# Shaping a minibinder against a Paenibacillus FeS cluster biogenesis protein

The target is an FeS cluster biogenesis domain-containing protein from Paenibacillus.

Target sequence: MFITFSASAARKLEPYLADGSAKLKLLHDTDRGCGMSGVPTLRLIGEPTGNDRQASGDPFTFYYEPWQEVFYEDNLRVDYNETEGSFSLRGDSQIYTSHLRFIDRVM

Starting binder: ESARARRNREIDIEMNQIIGIMERLGRFSASDIKAMGMTRGDFEDMMSRAEMAMALYREVIAQGEQQFAAKLRELERKVAYVRRKHAQ

Computed backbone of the complex, before any changes:
């Protein structure tokens, strides 16, 4: 699994990641969604747990839980719409959301 | 954008997501699923949620949104295949 961040997305995320104390995690939050869609969520974490796997990205690495790989394509793109102030998530064959949830509180 | 158009866009996104999930589940072996840490309960929950979504899509199509009919047939085939493959 690989994420390419757009220039605007990278600029938005960089202040949160600059000192290395916070890490990015991609998750599929079924606790908040109806049906199969759940809520794709990008969040900050402090330390990965034993259930977190590291994945490559450009420019940032990120973490995910292995079983949640079923929810996503292998190659993902995160963009940030500066006019709306929201992230988006898409893959090669589908758009996942135009309003990717971002949680900037470190857990 | 109208409420109907927004609803239909959201349905299309959701259908594509569920089809993708079923395709990935269809490629995984039982050992792959176990190694990923997916419990039987997780699997049954996903399948149940897909079936609930399919019921909604059938109703939406019956109300006139025929553009989803082919994709629903594809989804039904994939769900049936995943159920057969992982019936054990």

Nothing here is measured in a lab: the structures and the effect of each change are computed predictions.

## Helix 1 and its surroundings

The first step, Ile13→His/Leu25→Lys in the binder's helix 1, is expected to hurt. In the starting design, Ile13 grazes target Ile95 and Tyr96, while Leu25 rests against target Val70. The variant has no reliable pose, so its contacts cannot be read. Putting a charged lysine against a valine is a plausible cost, but the histidine may contribute too. The starting design remains the running best.

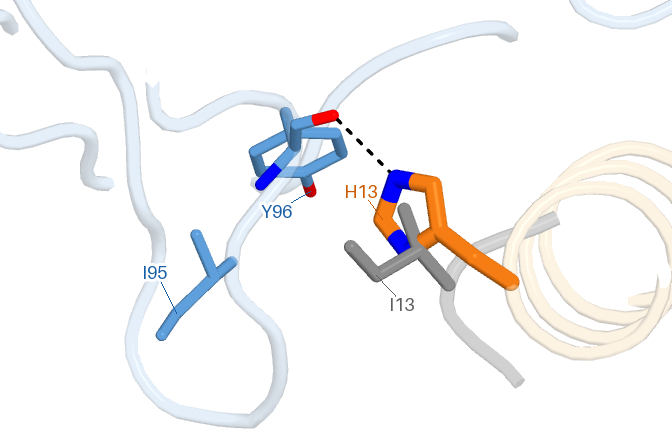
Binder Ile13→His beside target Ile95 and Tyr96, with the old side chain in gray, the new one in orange and target residues in blue. Throughout, dashed lines are the polar contacts of just the one model drawn; the discussion ignores those that don't recur across predictions.

With Arg49→Lys in the binder's helix 3, predicted affinity is about the same. The arginine hydrogen-bonds to the backbone of target Gly35 and lies against both Gly35 and Met36 of that loop. Lysine keeps only the contact with target Met36, which suggests that the hydrogen bond adds little here. The replacement is not carried forward.

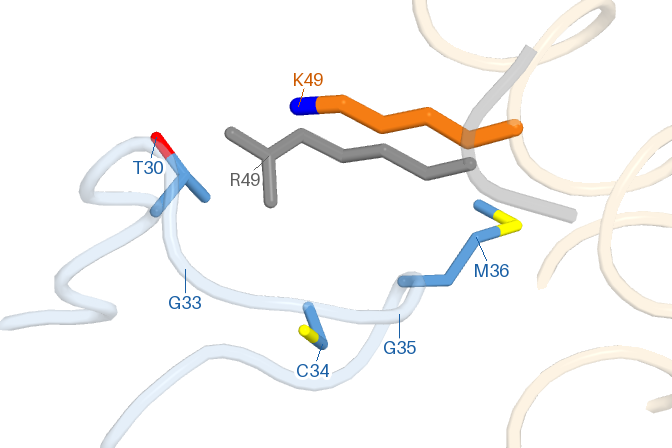
Binder Arg49→Lys with target Thr30 and the stretch from Gly33 to Met36.

Gly37→Phe, in the loop after the binder's helix 2, lowers predicted affinity. The glycine only brushes target Trp67, and with phenylalanine the binder can no longer be placed with confidence. So slight a contact does not explain the loss, though the loop may need a backbone conformation that glycine adopts more easily. Gly37 stays.

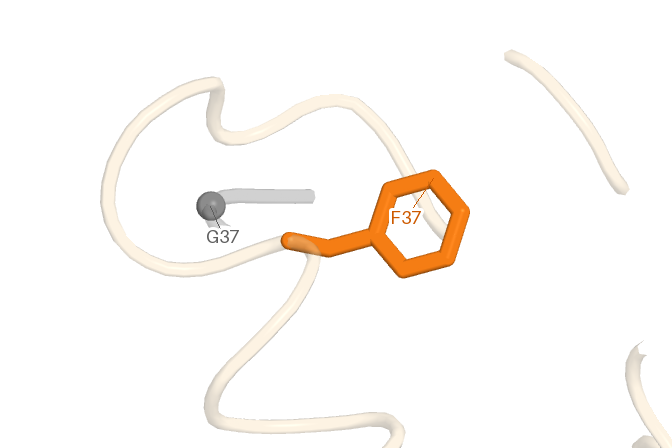
Gly37→Phe in the binder, with no target residue near enough to be drawn.

The helix 1 pair Glu14→Gln/Leu25→Ile leaves predicted affinity essentially unchanged. Binder Glu14 hydrogen-bonds to target Ser37, whereas the glutamine finds no lasting partner. Isoleucine at position 25 covers target Val70 as leucine does. Unless the two effects cancel, that hydrogen bond is dispensable and either aliphatic side chain suits the valine. Neither replacement is kept.

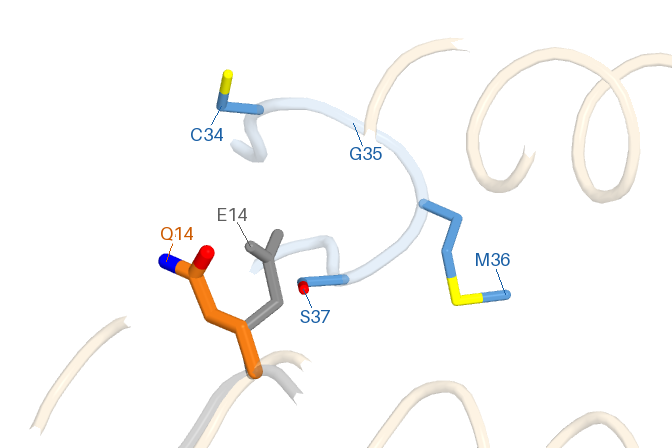
Binder Glu14→Gln next to target Cys34, Gly35, Met36 and Ser37.

Next comes Asn16→Phe/Ile21→Phe in the same helix, and predicted affinity falls sharply. Binder Asn16 just reaches target Gln94, but Ile21 sits among target Met36, Val70 and Phe71, in the hydrophobic middle of the site. No dependable pose emerges for the variant. A ring at 21 might fit that cluster poorly, or a ring at 16 might disturb the polar edge, and this step cannot separate the two. Both are dropped.

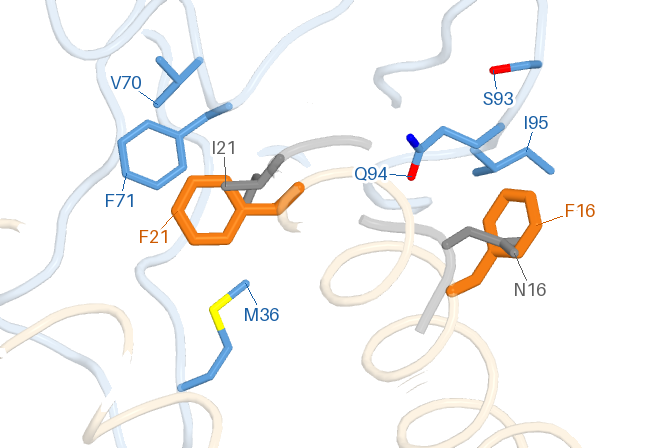
Binder Asn16→Phe/Ile21→Phe with target Met36, Val70, Phe71 and Ser93 to Ile95.

Met22→Val/Leu25→Phe, also in helix 1, is expected to hurt. Before the change, binder Met22 lightly touches target Met36 and Leu25 meets target Val70; afterwards the binder's placement is uncertain. Valine favors helices less than methionine does, and a rigid ring may sit badly where leucine and isoleucine both fit. Either could account for the loss, and the running best is unchanged.

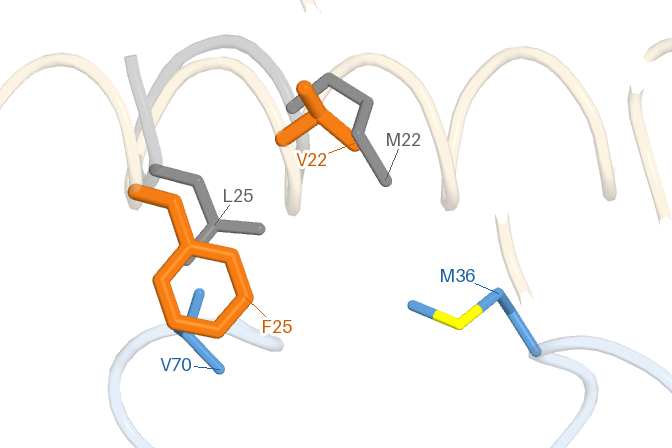
Binder Met22→Val/Leu25→Phe near target Met36 and Val70.

Predicted affinity holds steady with the binder replacement Ile13→Val. The shorter side chain gives up a marginal contact with target Ile95 and Tyr96, while binder Gln17 picks up a hydrogen bond to target Ser37. Position 13 therefore seems to contribute little through direct packing. The valine is not retained.

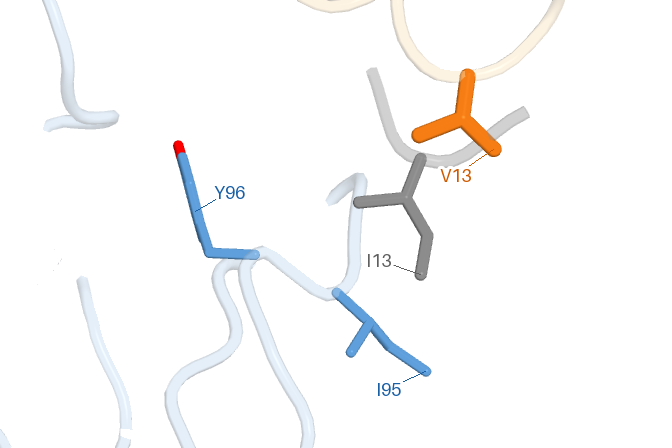
Binder Ile13→Val alongside target Ile95 and Tyr96.

## Around the target's Pro66 to Phe71 helix and the neighboring loops

With Asp42→Arg in the binder's helix 3, predicted affinity rises. The aspartate has no consistent contact with the target, but arginine reaches target Trp67 and lies against it. Binder Met38 and Met46 also gain contacts with target Val70. A long side chain ending in a flat, positive group suits the electron-rich indole ring, so a cation–π interaction is a reasonable inference. This variant becomes the running best.

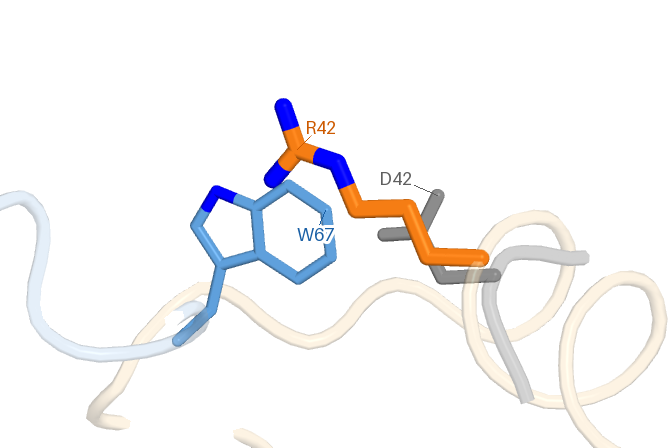
Binder Asp42→Arg and target Trp67.

On that background, Ile21→Trp/Arg49→Gln makes little difference to predicted affinity. Tryptophan at binder position 21 keeps the contact with target Phe71 and trades target Met36 for His28. Binder Arg49 rests on target Met36, whereas the glutamine only skims that residue and Ser37. Since so large a ring can be accommodated at 21, bulk alone is unlikely to explain the earlier result with two phenylalanines. The pair is not carried forward.

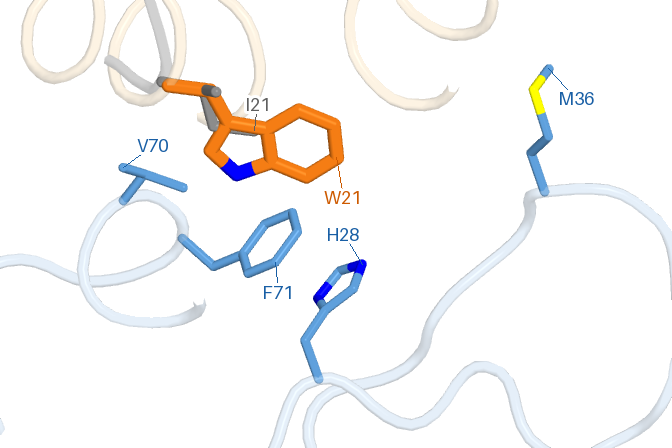
Binder Ile21→Trp among target His28, Met36, Val70 and Phe71.

Gln17→Glu in the binder's helix 1 decreases predicted affinity. Both side chains hydrogen-bond to target Ser37, so the contacts do not explain the difference. The two are nearly the same shape, but glutamate is charged and cannot donate a hydrogen bond, and it may be more costly to shield from water. Gln17 is kept.

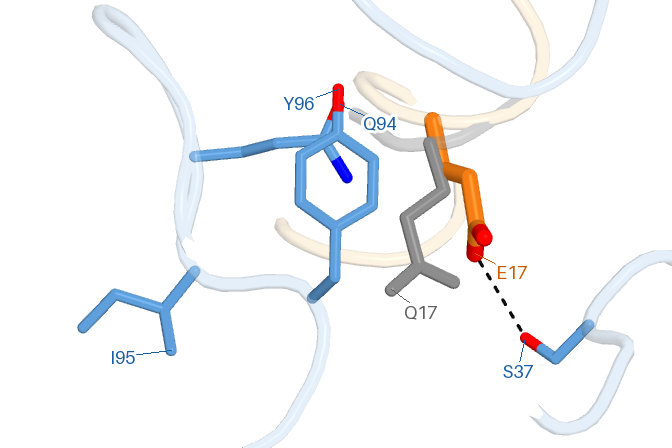
Binder Gln17→Glu with target Ser37, Gln94, Ile95 and Tyr96.

Phe28→Gln, in the loop after the binder's helix 1, is expected to help. The phenylalanine leans on target Val70, while the glutamine makes no persistent contact with the target. Again the contacts offer no explanation. Several other binder side chains already surround that valine, so the ring may be redundant, and a polar residue may let the loop settle more comfortably. Gln28 joins Arg42 in the running best.

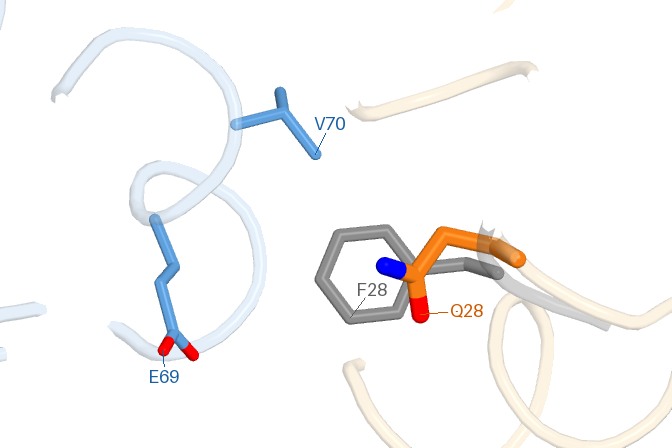
Binder Phe28→Gln near target Glu69 and Val70.

The next step is Met36→Trp in the binder's own helix 2, and predicted affinity falls steeply. The methionine fits against target Pro66, Trp67 and Val70, and its backbone hydrogen-bonds to the backbone of Trp67. Tryptophan preserves that bond and the Pro66 contact, but packs against target Glu69 in place of Trp67 and Val70. A flexible side chain apparently follows this hydrophobic surface in a way that the rigid indole cannot, and the backbone bond is not enough to compensate. The methionine stays.

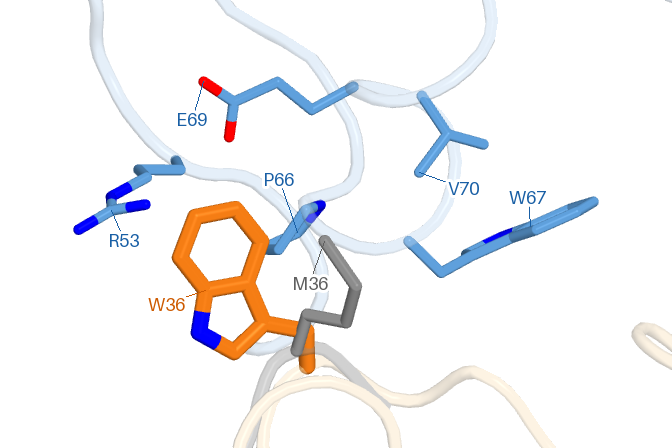
Binder Met36→Trp with target Arg53, Pro66, Trp67, Glu69 and Val70.

Arg24→Val in the binder's helix 1 brings a large decrease in predicted affinity. In the running best, this arginine hydrogen-bonds to the backbone of target Val70 and Tyr72 and also packs against both. These residues lie where the target's short helix ends, a place where free carbonyls typically welcome a positive hydrogen-bond donor. Valine has neither the reach nor the donor groups, which probably explains why no convincing pose is found. The replacement is discarded.

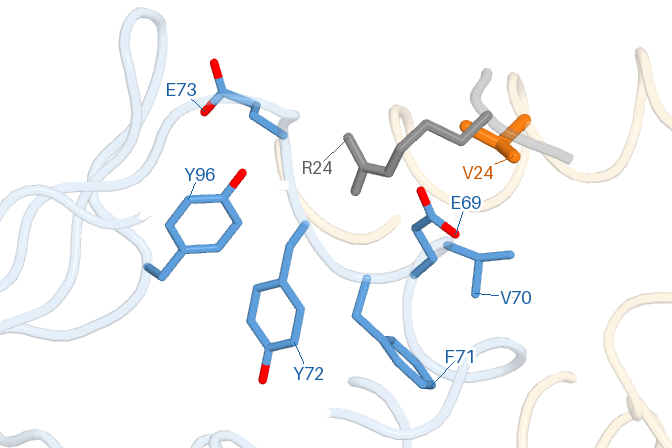
Binder Arg24→Val beside target Glu69 to Glu73 and Tyr96.

## The face formed by helices 1 and 3

With Ile18→Phe/Met46→Val, predicted affinity increases. On the binder's helix 1, Phe18 keeps the isoleucine's contact with target Met36 and extends to Ser37. On helix 3, Met46 spans target Met36, Val70 and Phe71, whereas valine touches only Phe71. Binder Glu14 also comes to rest on target Met36, and binder Arg49 on target Thr30. One side chain grows as the other shrinks, which may seat the target's Met36 loop better, but neither replacement can be credited alone. Both enter the running best.

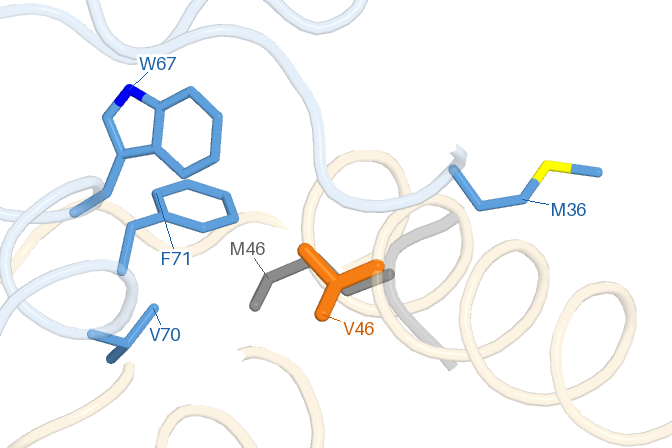
Binder Met46→Val with target Met36, Trp67, Val70 and Phe71.

Ser29→Lys/Arg42→Gln is expected to hurt. Position 29, in a binder loop, has no stable target contact as either serine or lysine. Glutamine at 42 still lies against target Trp67, but binder Met36 loses its contact with target Val70. The result fits the idea that the tryptophan prefers a positive partner to a neutral one, although an indirect effect of the lysine cannot be excluded. Neither replacement is kept.

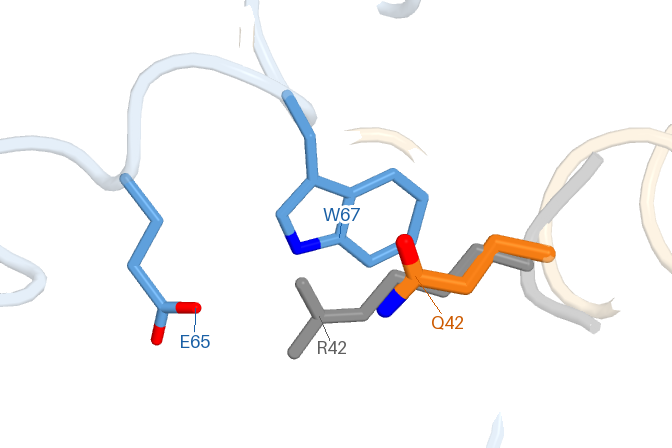
Binder Arg42→Gln next to target Glu65 and Trp67.

Back on the binder's helix 1, Asn16→Thr/Gly20→Asp makes predicted affinity fall a long way. Threonine grazes target Gln94 just as asparagine does, and position 20 exchanges a faint contact with target Val70 for an equally faint one with Gln94. These small shifts do not account for so large a loss. A carboxylate may be unwelcome this close to the target, or Asn16 may matter more than its contacts suggest, since both steps that replace it fare badly. The running best stands.

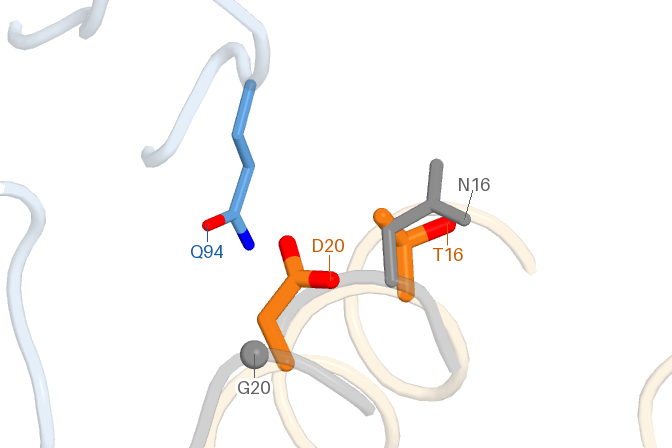
Binder Asn16→Thr/Gly20→Asp and target Gln94.

With Arg24→Pro, predicted affinity decreases sharply. The binder's arginine here hydrogen-bonds to the backbone of target Val70, Phe71 and Tyr72, and the proline variant cannot be positioned reliably. Proline cannot donate those bonds and is also likely to distort helix 1. Because valine causes a large loss too, the missing arginine interactions are the simplest shared explanation. Arg24 stays.

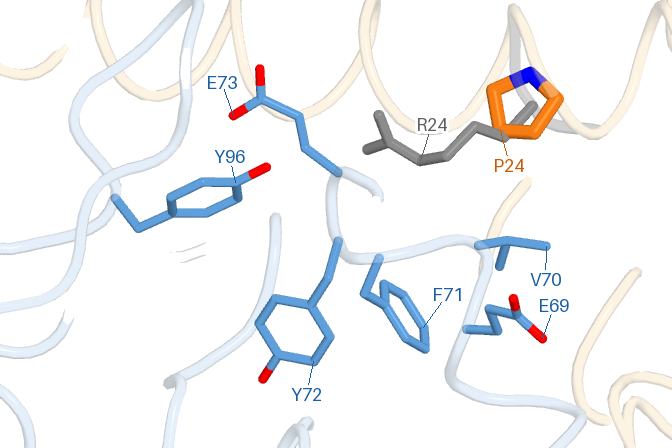
Binder Arg24→Pro, laid onto the earlier design's pose, with target Glu69 to Glu73 and Tyr96.

## The whole interface

The best design of the series carries Ile18→Phe/Phe28→Gln/Asp42→Arg/Met46→Val. Its predicted affinity is far higher than that of the starting design, and its interface is modelled with confidence.

Final binder: ESARARRNREIDIEMNQFIGIMERLGRQSASDIKAMGMTRGRFEDVMSRAEMAMALYREVIAQGEQQFAAKLRELERKVAYVRRKHAQ

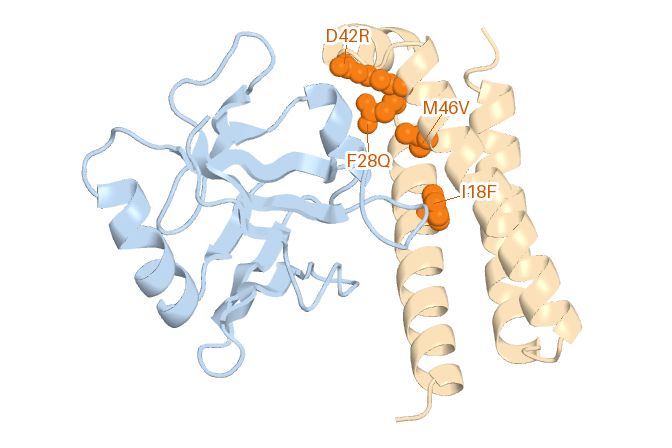
The whole final complex, with the target in pale blue, the binder in pale orange and the side chains that differ from the start as orange spheres.

The predictions favor a binder that covers the target's Pro66, Trp67, Val70 and Phe71 with mostly aliphatic side chains and flanks them with two arginines. Binder Arg24 bonds to the backbone at the end of that target helix, and binder Arg42 lies against target Trp67. Between them, the binder does best with a flexible methionine at 36, supported by Met38, and with leucine or isoleucine at 25. Binder Ile21 and Val46 cover target Phe71, and tryptophan is tolerated at 21 in the one pairing tried.

Along the target's Met36 and Ser37 loop, the favored arrangement has binder Phe18, tested only together with Val46, and a neutral Gln17 that hydrogen-bonds to target Ser37 and the backbone of target Tyr96. Binder Glu14, Met52 and Ala53 complete the packing around target Met36. Binder Glu14 and Arg49 also form hydrogen bonds to the target backbone, though both positions appear tolerant in earlier designs. At binder position 28, glutamine is preferred to phenylalanine even though it gives up a contact.

The predictions argue against removing the binder's Arg24, and against tryptophan at 36, phenylalanine in place of Gly37 or a negative charge at 17. They also advise caution over replacing Asn16, or introducing aspartate at 20, phenylalanine at 21, or lysine or phenylalanine at 25, although that evidence comes only from paired replacements.